Mutations in an antibody Fv modelled against a HicB-like antitoxin

The target is a HicB-like antitoxin domain-containing protein from Macrococcus.

Target sequence: MERLHTNILYTADVHKENGRYWANFVEIPEAFSEADTKEALYENLIEALDVHILSLIDLGEDYPKPLNNAEDEVKGDFYMTIPMSLDRIIHSKSPKYDRRNVTIPHYLNKLAKERNIEVSKVLREALEKELLHN

Starting Fv, with its heavy chain (HC) and light chain (LC) each numbered sequentially: VH: EVQLQQSGPELVKPGASVKISCKASGYTFIFNIMNWVKQSHGKSLEWIGDILPLHGITSYNQKFKARATLTVDKSSSTAYMELRSLTSEDSAVYYCVKILNTGHLFAGMDVWGTGTTVTVSS VL: DIVMTQSPASLAVSLGQRATISCRASKSVDFNGTSLLHWYQQKPGQPPKLLIYLASNLASGVPVRFSGSGSGTDFTLNIHPVEEEDVATYYCQHRSRFSATFGSGTKLEIK

Predicted complex (target, then binder):
Amino acid sequence: MERLHTNILYTADVHKENGRYWANFVEIPEAFSEADTKEALYENLIEALDVHILSLIDLGEDYPKPLNNAEDEVKGDFYMTIPMSLDRIIHSKSPKYDRRNVTIPHYLNKLAKERNIEVSKVLREALEKELLHN
Amino acid sequence: EVQLQQSGPELVKPGASVKISCKASGYTFIFNIMNWVKQSHGKSLEWIGDILPLHGITSYNQKFKARATLTVDKSSSTAYMELRSLTSEDSAVYYCVKILNTGHLFAGMDVWGTGTTVTVSS
Amino acid sequence: DIVMTQSPASLAVSLGQRATISCRASKSVDFNGTSLLHWYQQKPGQPPKLLIYLASNLASGVPVRFSGSGSGTDFTLNIHPVEEEDVATYYCQHRSRFSATFGSGTKLEIK
């Protein structure tokens, strides 16, 4: 079953100061943002989370998993549940490309040429499906 | 090594604007809040404001909010402070300052820039 | 905004003796059990340098003869023993997420 679009929910610990908001994530304390409104804070926290997760993926590191009952770790005025989607993150930046020599059956290579198939794109998408959902 | 290199001295007339640059190196620029601080000659320090480079979100001391604008260029890891409608009271040294990232948002100002002297002649 | 009041404005201390500098906030600077109060040293002709953060933690490279204490509204910076290189102006600071306020400074001299 394909899970590319599954939202993974993180918990932001939100503080109010002088009519403004700031927050960091319980699971990723170094990821934080701020805003004048809760609505703007929600959007800013999505971006902060995405950028931090992408930086870990770019380094080849595992990213922190959501904590069970993370809302119990909140020390601020309230919490927000912030969605992260691997599909959104991976497709938001141009990836670095490497070359690999591969062997494919002749009939597939011939058919791919006849159909003008972008073989590199098909390989990338297949690998993403295999690596990001398993 | 963390370094904050500021632009050189400015001599300006009353009513003009000044824009000071601060080039950062040795740390991840976009994840760290950049502060600006004023020090009048022989006087105490005043916080002007800060900016979160990732989003360009700013916070200002109310005293400066009408006249100051903080911006960043993420590609060059450079922060800018523009101060408008200058008076002789704006003659000071201006610092960009990085926050110590140990508790994220409440740590002290651990790395100070080289300072930029602004002189407003009457 | 919180007002930070330092005393004394200037202080002359003999080499090897103790210097004590006070900082008082107009209201509590504590947040979740931690005091949001920092100390800076500024030598003539130099930018300020972080000395102590969160009331009592020494910044990197700061000698142990510097110490900070206090909570709530009353804070103290101690220098013992005072050395020649400690001639400087010392500032306390309260820092919250959206606000920062410095004390007026205490000038330390050797008598």
């Amino acid at each position: 079953m394909e899970r590319l679009h599954t939202n993974i929910l993180y918990t932001a610990d939100v503080h109010k100061e002088n009519g403004r908001y700031w927050a960091n994530f319980v699971e990723i304390p170094e990821a934080f943002s701020e805003a004048d409104t809760k609505e703007a804070l929600y959007e800013n926290l999505i971006e902060a989370l995405d950028v931090h997760i992408l930086s870990l993926i770019d380094l080849g590191e595992d990213y922190p998993k959501p904590l069970n009952n993370a809302e119990d770790e909140v020390k601020g005025d309230f919490y927000m549940t912030i969605p992260m989607s691997l599909d959104r993150i991976i497709h938001s930046k141009s990836p670095k490309y490497d070359r690999r020599n591969v062997t494919i059956p002749h009939y597939l290579n011939k058919l791919a040429k006849e159909r003008n198939i972008e073989v590199s794109k098909v390989l990338r998408e297949a690998l993403e499906k295999e690596l990001l959902h398993n | 090594e963390v370094q904050l290199q500021q632009s050189g001295p400015e001599l300006v007339k009353p009513g003009a604007s000044v824009k000071i640059s601060c080039k950062a190196s040795g740390y991840t620029f976009i994840f760290n809040i950049m502060n600006w601080v004023k020090q009048s000659h022989g006087k105490s320090l005043e916080w002007i404001g800060d900016i979160l480079p990732l989003h360009g979100i700013t916070s200002y001391n109310q005293k400066f909010k009408a006249r100051a604008t903080l911006t960043v260029d993420k590609s060059s890891s450079t922060a800018y402070m523009e101060l408008r409608s200058l008076t002789s009271e704006d003659s000071a040294v201006y610092y960009c300052v990085k926050i110590l990232n140990t508790g994220h948002l409440f740590a002290g100002m651990d790395v100070w820039g080289t300072g930029t002297t602004v002189t407003v002649s009457s | 905004d919180i007002v930070m009041t330092q005393s004394p404005a200037s202080l002359a201390v003999s080499l090897g003796q103790r210097a004590t500098i006070s900082c008082r906030a107009s209201k509590s600077v504590d947040f979740n059990g931690t005091s949001l109060l920092h100390w800076y040293q500024q030598k003539p002709g130099q930018p300020p340098k972080l000395l102590i953060y969160l009331a009592s933690n020494l910044a990197s490279g700061v000698p142990v003869r510097f110490s900070g204490s206090g909570s709530g509204t009353d804070f103290t910076l101690n220098i013992h023993p005072v050395e020649e290189e400690d001639v400087a102006t010392y500032y306390c600071q309260h820092r919250s997420r959206f606000s920062a306020t410095f004390g007026s400074g205490t000038k330390l001299e050797i008598k």

None of these antibodies has been made or assayed, so all structures and binding effects are computed predictions.

1. Mutating HC Ser59 to Gly and HC Phe106 to Ile gives a candidate predicted to bind worse than the starting design. HC Gly59 has no side chain to keep the serine's hydrogen bond to target Arg20. In CDR-H3, HC Ile106 still lies against target Trp22. Either mutation could be responsible, and both are dropped.

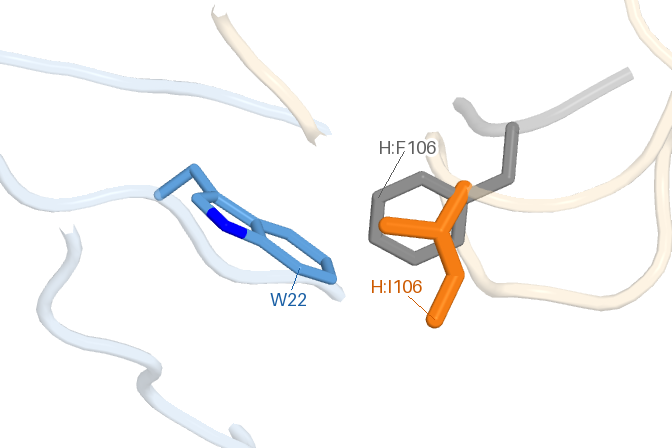
HC Phe106 to Ile beside target Trp22, with the old side chain in gray, the new one in orange and the target in blue. The close-ups each come from a single predicted structure, whose polar contacts are dashed; the text counts only contacts that most of the models share.

2. With HC His55 to Leu and HC His104 to Leu, computed binding goes down sharply, and the complex cannot be modelled reliably. HC His55, in CDR-H2, hydrogen-bonds to target Ser33, Glu47 and the Asn44 backbone, which a leucine side chain cannot do. HC His104 has no stable target contact, making position 55 the likelier cause.

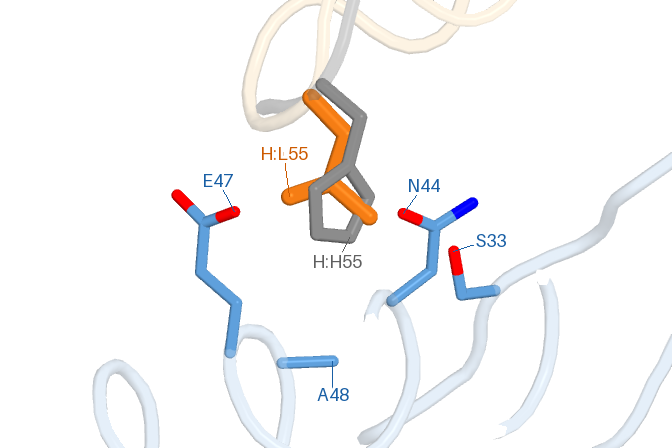
HC His55 to Leu, overlaid on the earlier pose, with target Ser33, Asn44, Glu47 and Ala48.

3. The candidate carrying HC Phe31 to Met and HC Ile57 to Phe comes out ahead in the prediction. In CDR-H1, HC Met31 keeps the contacts with Val51 and His52 on a target helix. HC Ile57 meets only target Glu34, whereas the phenylalanine also covers Arg20, Ala35 and Asp36. That broader packing may explain the gain, although neither mutation is tested alone. Both are carried forward.

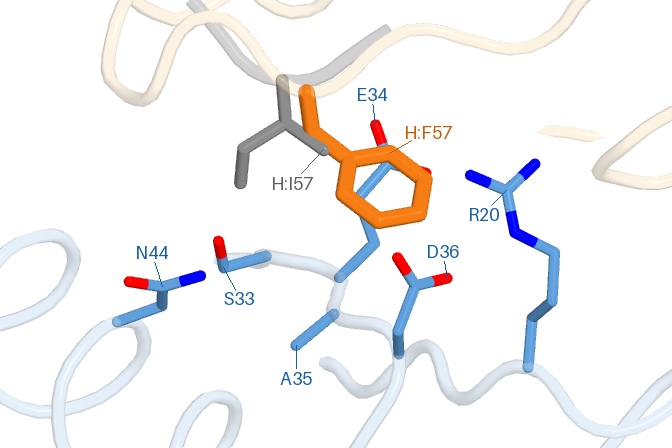
HC Ile57 to Phe with target Arg20, Glu34, Ala35 and Asp36.

4. HC Leu54 to Ile together with LC Ser96 to Asp is disfavored by the calculation relative to candidate 3. HC residue 54 keeps target Glu47 but exchanges Ala48 for Val51. In CDR-L3, the LC Ser96 hydrogen bond to target Glu17 gives way to two nearby negative charges, and LC Phe98 loses target Tyr21 and Glu34. Repulsion is a plausible cause.

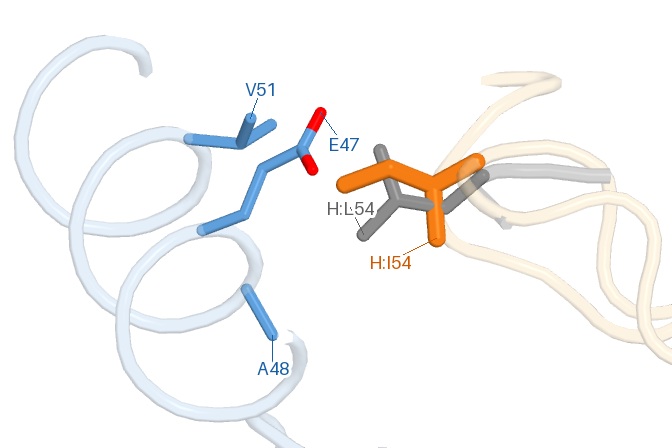
HC Leu54 to Ile with target Glu47, Ala48 and Val51.

5. Changing HC Ile33 to Phe and HC His55 to Gln yields a candidate that scores below the best design so far. HC Phe33 still meets target Phe32. HC Gln55 reproduces the histidine's hydrogen bonds but not its packing on target Asn44, and HC Phe57 loses target Arg20 and Ala35. Looser packing along CDR-H2 may account for the decline.

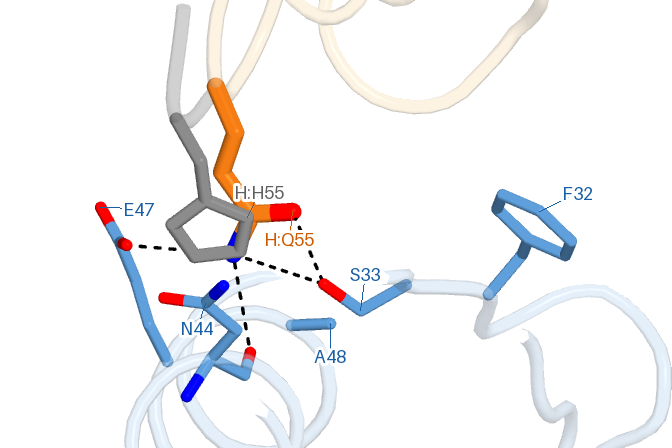
HC His55 to Gln with target Ser33, Asn44 and Glu47.

6. HC Leu52 to Tyr and LC Ser96 to Lys leave computed binding about the same. HC Tyr52 retains the packing on target Phe32, Ser33 and Glu34 and adds a hydrogen bond to the Phe32 backbone. LC Lys96, despite its complementary charge, only grazes target Glu17, and the serine's hydrogen bond is gone. The effects may cancel, and candidate 3 is retained.

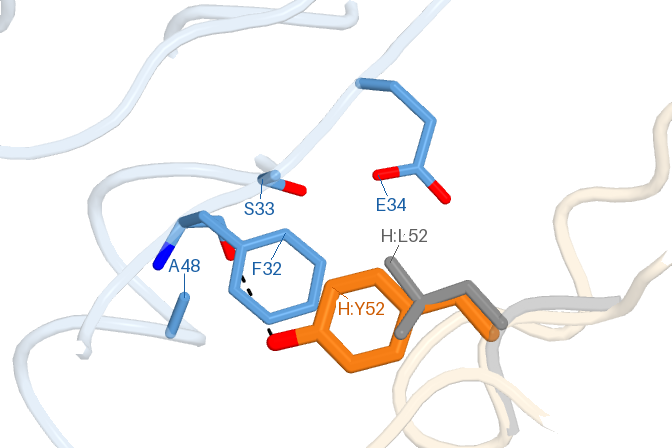
HC Leu52 to Tyr with target Phe32, Ser33 and Glu34.

7. A candidate with HC Leu52 to Val and HC Leu54 to Tyr falls far behind in the prediction. The shorter HC Val52 keeps target Phe32 but loses Ser33 and Glu34, while HC Tyr54 trades target Glu47 for Val51. HC His55 also loses its bonds to target Glu47 and the Asn44 backbone, suggesting that the altered side chains unseat CDR-H2.

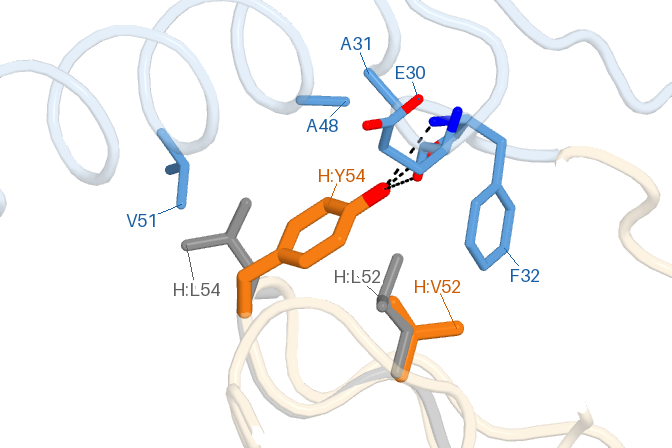
HC Leu54 to Tyr and HC Leu52 to Val, with the old binder overlaid on the new pose, near target Phe32, Ala48 and Val51.

8. When HC His55 to Leu is paired with HC Phe57 to Arg, the Fv is predicted to bind much worse, and its placement on the target is uncertain. The mutations remove both the histidine's hydrogen-bonding groups and the ring covering target Arg20 and Glu34 to Asp36. The resemblance to candidate 2 implicates HC Leu55, though the arginine may contribute.

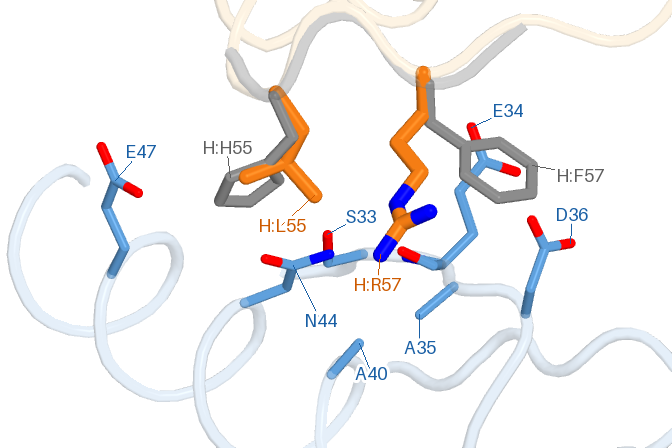
HC His55 to Leu and HC Phe57 to Arg, overlaid on the earlier pose, with target Ser33, Glu34, Asp36, Asn44 and Glu47.

9. HC Leu105 to Met with HC Phe106 to Leu is favored by the calculation over candidate 3. In that design HC Leu105 touches only target Phe32, while the longer, flexible methionine reaches Trp22 as well. HC Leu106 preserves the contact with target Trp22. The pair appears to fit these aromatic strand residues more closely, and this candidate becomes the best design so far.

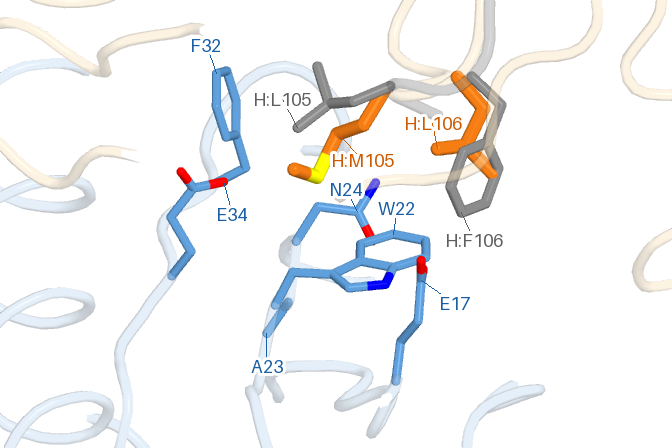
HC Leu105 to Met and HC Phe106 to Leu with target Trp22 and Phe32.

10. After HC Ile33 to Tyr and HC Leu106 to Phe, computed binding goes down. HC Tyr33 keeps target Phe32 and adds packing and a hydrogen bond to Glu34, and HC Phe106 still meets target Trp22. However, HC Leu52 loses target Phe32, and LC Ser96 and the LC Arg97 backbone lose their bonds to target Glu17. These losses may outweigh the new bond, and neither mutation is kept.

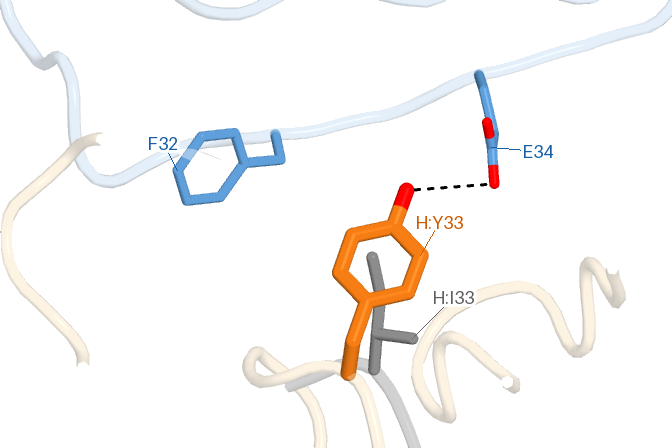
HC Ile33 to Tyr with target Phe32 and Glu34.

11. Combining HC Ile33 to Tyr with HC Leu52 to Asn produces a candidate that scores above candidate 9. HC Tyr33 again packs against target Phe32 and hydrogen-bonds to Glu34. HC Asn52 gives up the leucine's contact with target Phe32 and also bonds to Glu34, a carboxylate well suited to such neutral donors. HC Asn101 gains a bond to the target Glu30 backbone, while HC Ser59 loses its bond to target Arg20. Comparison with candidate 10 suggests that the tyrosine's value depends on the residues at HC 52 and 106. Both mutations are carried forward.

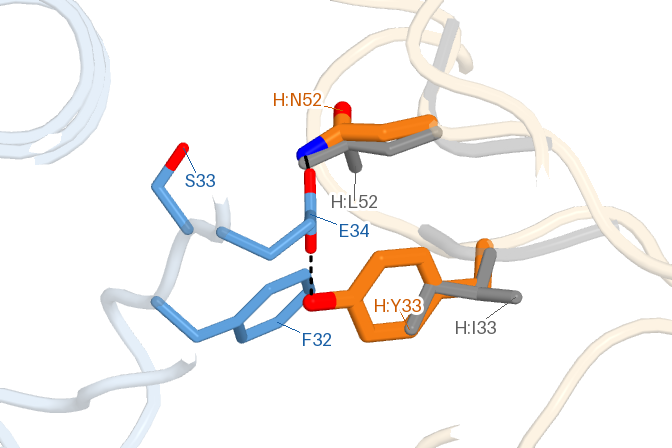
HC Leu52 to Asn and HC Ile33 to Tyr with target Phe32, Ser33 and Glu34.

12. The mutations HC His55 to Gln and HC Gly103 to Leu put the candidate far below the best design so far in the prediction. Here HC His55 bonds only to target Ser33 and packs on Asn44. The glutamine adds bonds to target Glu47 and the Asn44 backbone but loses that packing, and HC Asn52 disengages from target Glu34. HC Leu103 forfeits the glycine's backbone bond to target Asn24 and makes no lasting contact. The extra bonds evidently fail to compensate.

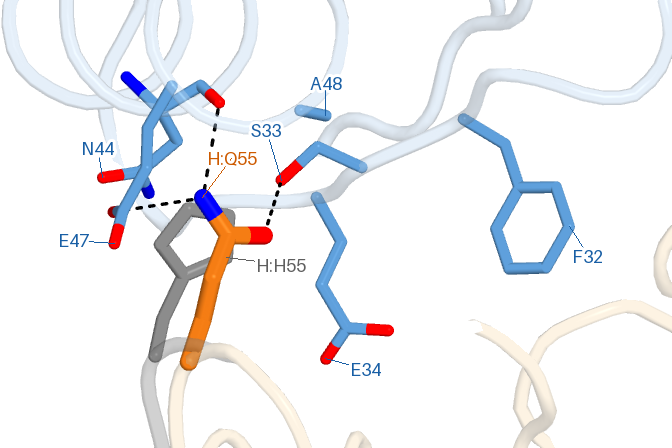
HC His55 to Gln with target Ser33, Glu34, Asn44 and Glu47.

13. With HC Leu106 to Phe and LC Thr34 to Tyr, the candidate is strongly disfavored by the calculation. HC residue 106 moves from target Trp22 to Phe32, while LC residue 34 has no consistent target contact in either form. LC Ser96 and LC Arg97 lose their bonds to target Glu17, as in candidate 10, so the larger ring may be disturbing CDR-L3.

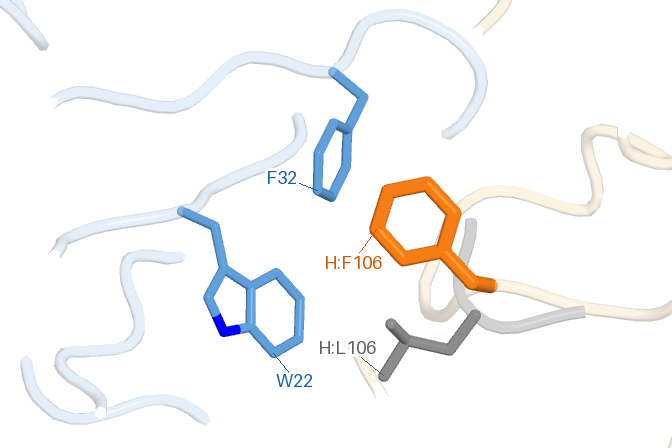
HC Leu106 to Phe with target Trp22 and Phe32.

14. HC Leu54 to Ala plus HC His55 to Gln is predicted to bind worse than candidate 11. HC Leu54 spans target Glu47, Ala48 and Val51, whereas the small alanine only brushes Val51. HC Gln55 again gains hydrogen bonds, and its packing shifts from target Asn44 to Ala48, while HC Asn52 loses its bond to target Glu34. Both mutations may loosen the fit against the helix.

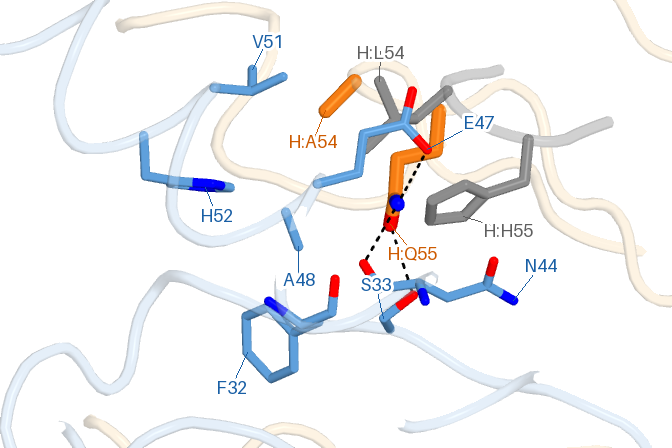
HC His55 to Gln and HC Leu54 to Ala with target Ser33, Asn44, Glu47, Ala48 and Val51.

15. Reverting HC Met31 to Phe and HC Leu106 to Phe brings computed binding down. HC Phe31 adds target Ser55 to the contacts with Val51 and His52, and HC Phe106 stays on target Trp22. Hydrogen bonds are lost from HC Asn101 to target Glu30, from HC Gly103 to target Asn24 and from LC Ser96 to target Glu17. That last loss accompanies every return to HC Phe106, which points to this mutation.

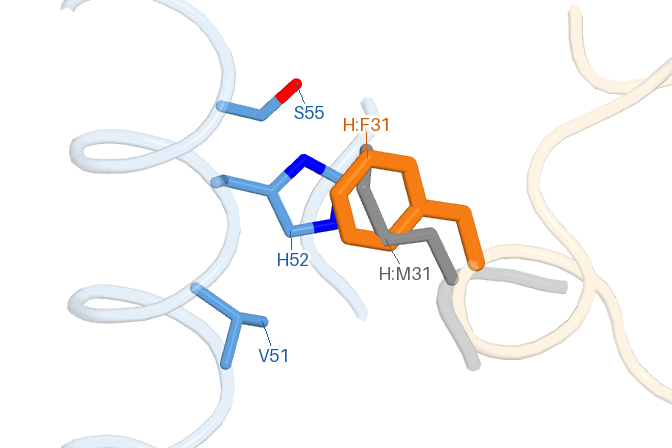
HC Met31 to Phe with target Val51, His52 and Ser55.

16. The candidate with HC Met31 to Phe and HC Gly103 to Leu scores about level with the best design so far and is not adopted. HC Phe31 again reaches target Ser55. HC Leu103 exchanges the backbone bond to target Asn24 for packing on the Pro29 and Glu30 loop, where HC Asn101 loses its contacts. Since this pair is tolerated, HC Gln55 and HC Phe106 become the likelier liabilities in candidates 12 and 15, respectively.

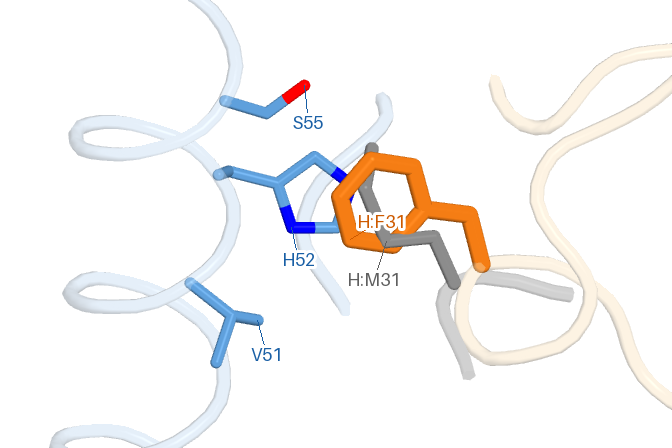
HC Met31 to Phe against target Val51, His52 and Ser55.

The best design overall is candidate 11, which is predicted to bind far better than the start and has a confidently modelled interface. It carries HC Met31, Tyr33, Asn52, Phe57, Met105 and Leu106, with the LC unchanged.

Final sequence: VH: EVQLQQSGPELVKPGASVKISCKASGYTFIMNYMNWVKQSHGKSLEWIGDINPLHGFTSYNQKFKARATLTVDKSSSTAYMELRSLTSEDSAVYYCVKILNTGHMLAGMDVWGTGTTVTVSS VL: DIVMTQSPASLAVSLGQRATISCRASKSVDFNGTSLLHWYQQKPGQPPKLLIYLASNLASGVPVRFSGSGSGTDFTLNIHPVEEEDVATYYCQHRSRFSATFGSGTKLEIK

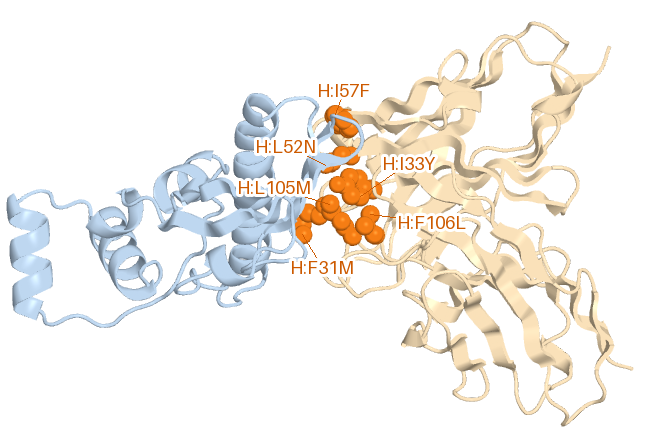
The final complex, with the target in pale blue, the Fv in pale orange and the side chains that differ from the start as orange spheres.

The predictions favor a binder that covers the target's hydrophobic side chains and offers hydrogen-bond donors to its glutamates, although the paired mutations leave individual contributions uncertain. Target Trp22 and Phe32 suit flexible aliphatic residues at HC 105 and 106, with LC Phe31 and Phe98 also packing on Trp22. Target Glu34 is met by neutral donors at HC 33 and 52, an aromatic ring at HC 57 and a salt bridge from LC Arg97. Target Glu17 takes hydrogen bonds from LC Ser96 and the CDR-L3 backbone. Along the helix, the calculation favors leucine at HC 54, accepts methionine or phenylalanine at HC 31, and consistently prefers histidine at HC 55, where it both bonds to target Ser33 and packs on Asn44.

The predictions argue against leucine or glutamine at HC 55, a much smaller or bulkier residue at HC 54, an acidic residue facing target Glu17, and phenylalanine at HC 106 alongside HC Met105. They also argue against adding a contact at the expense of those made by neighboring loops.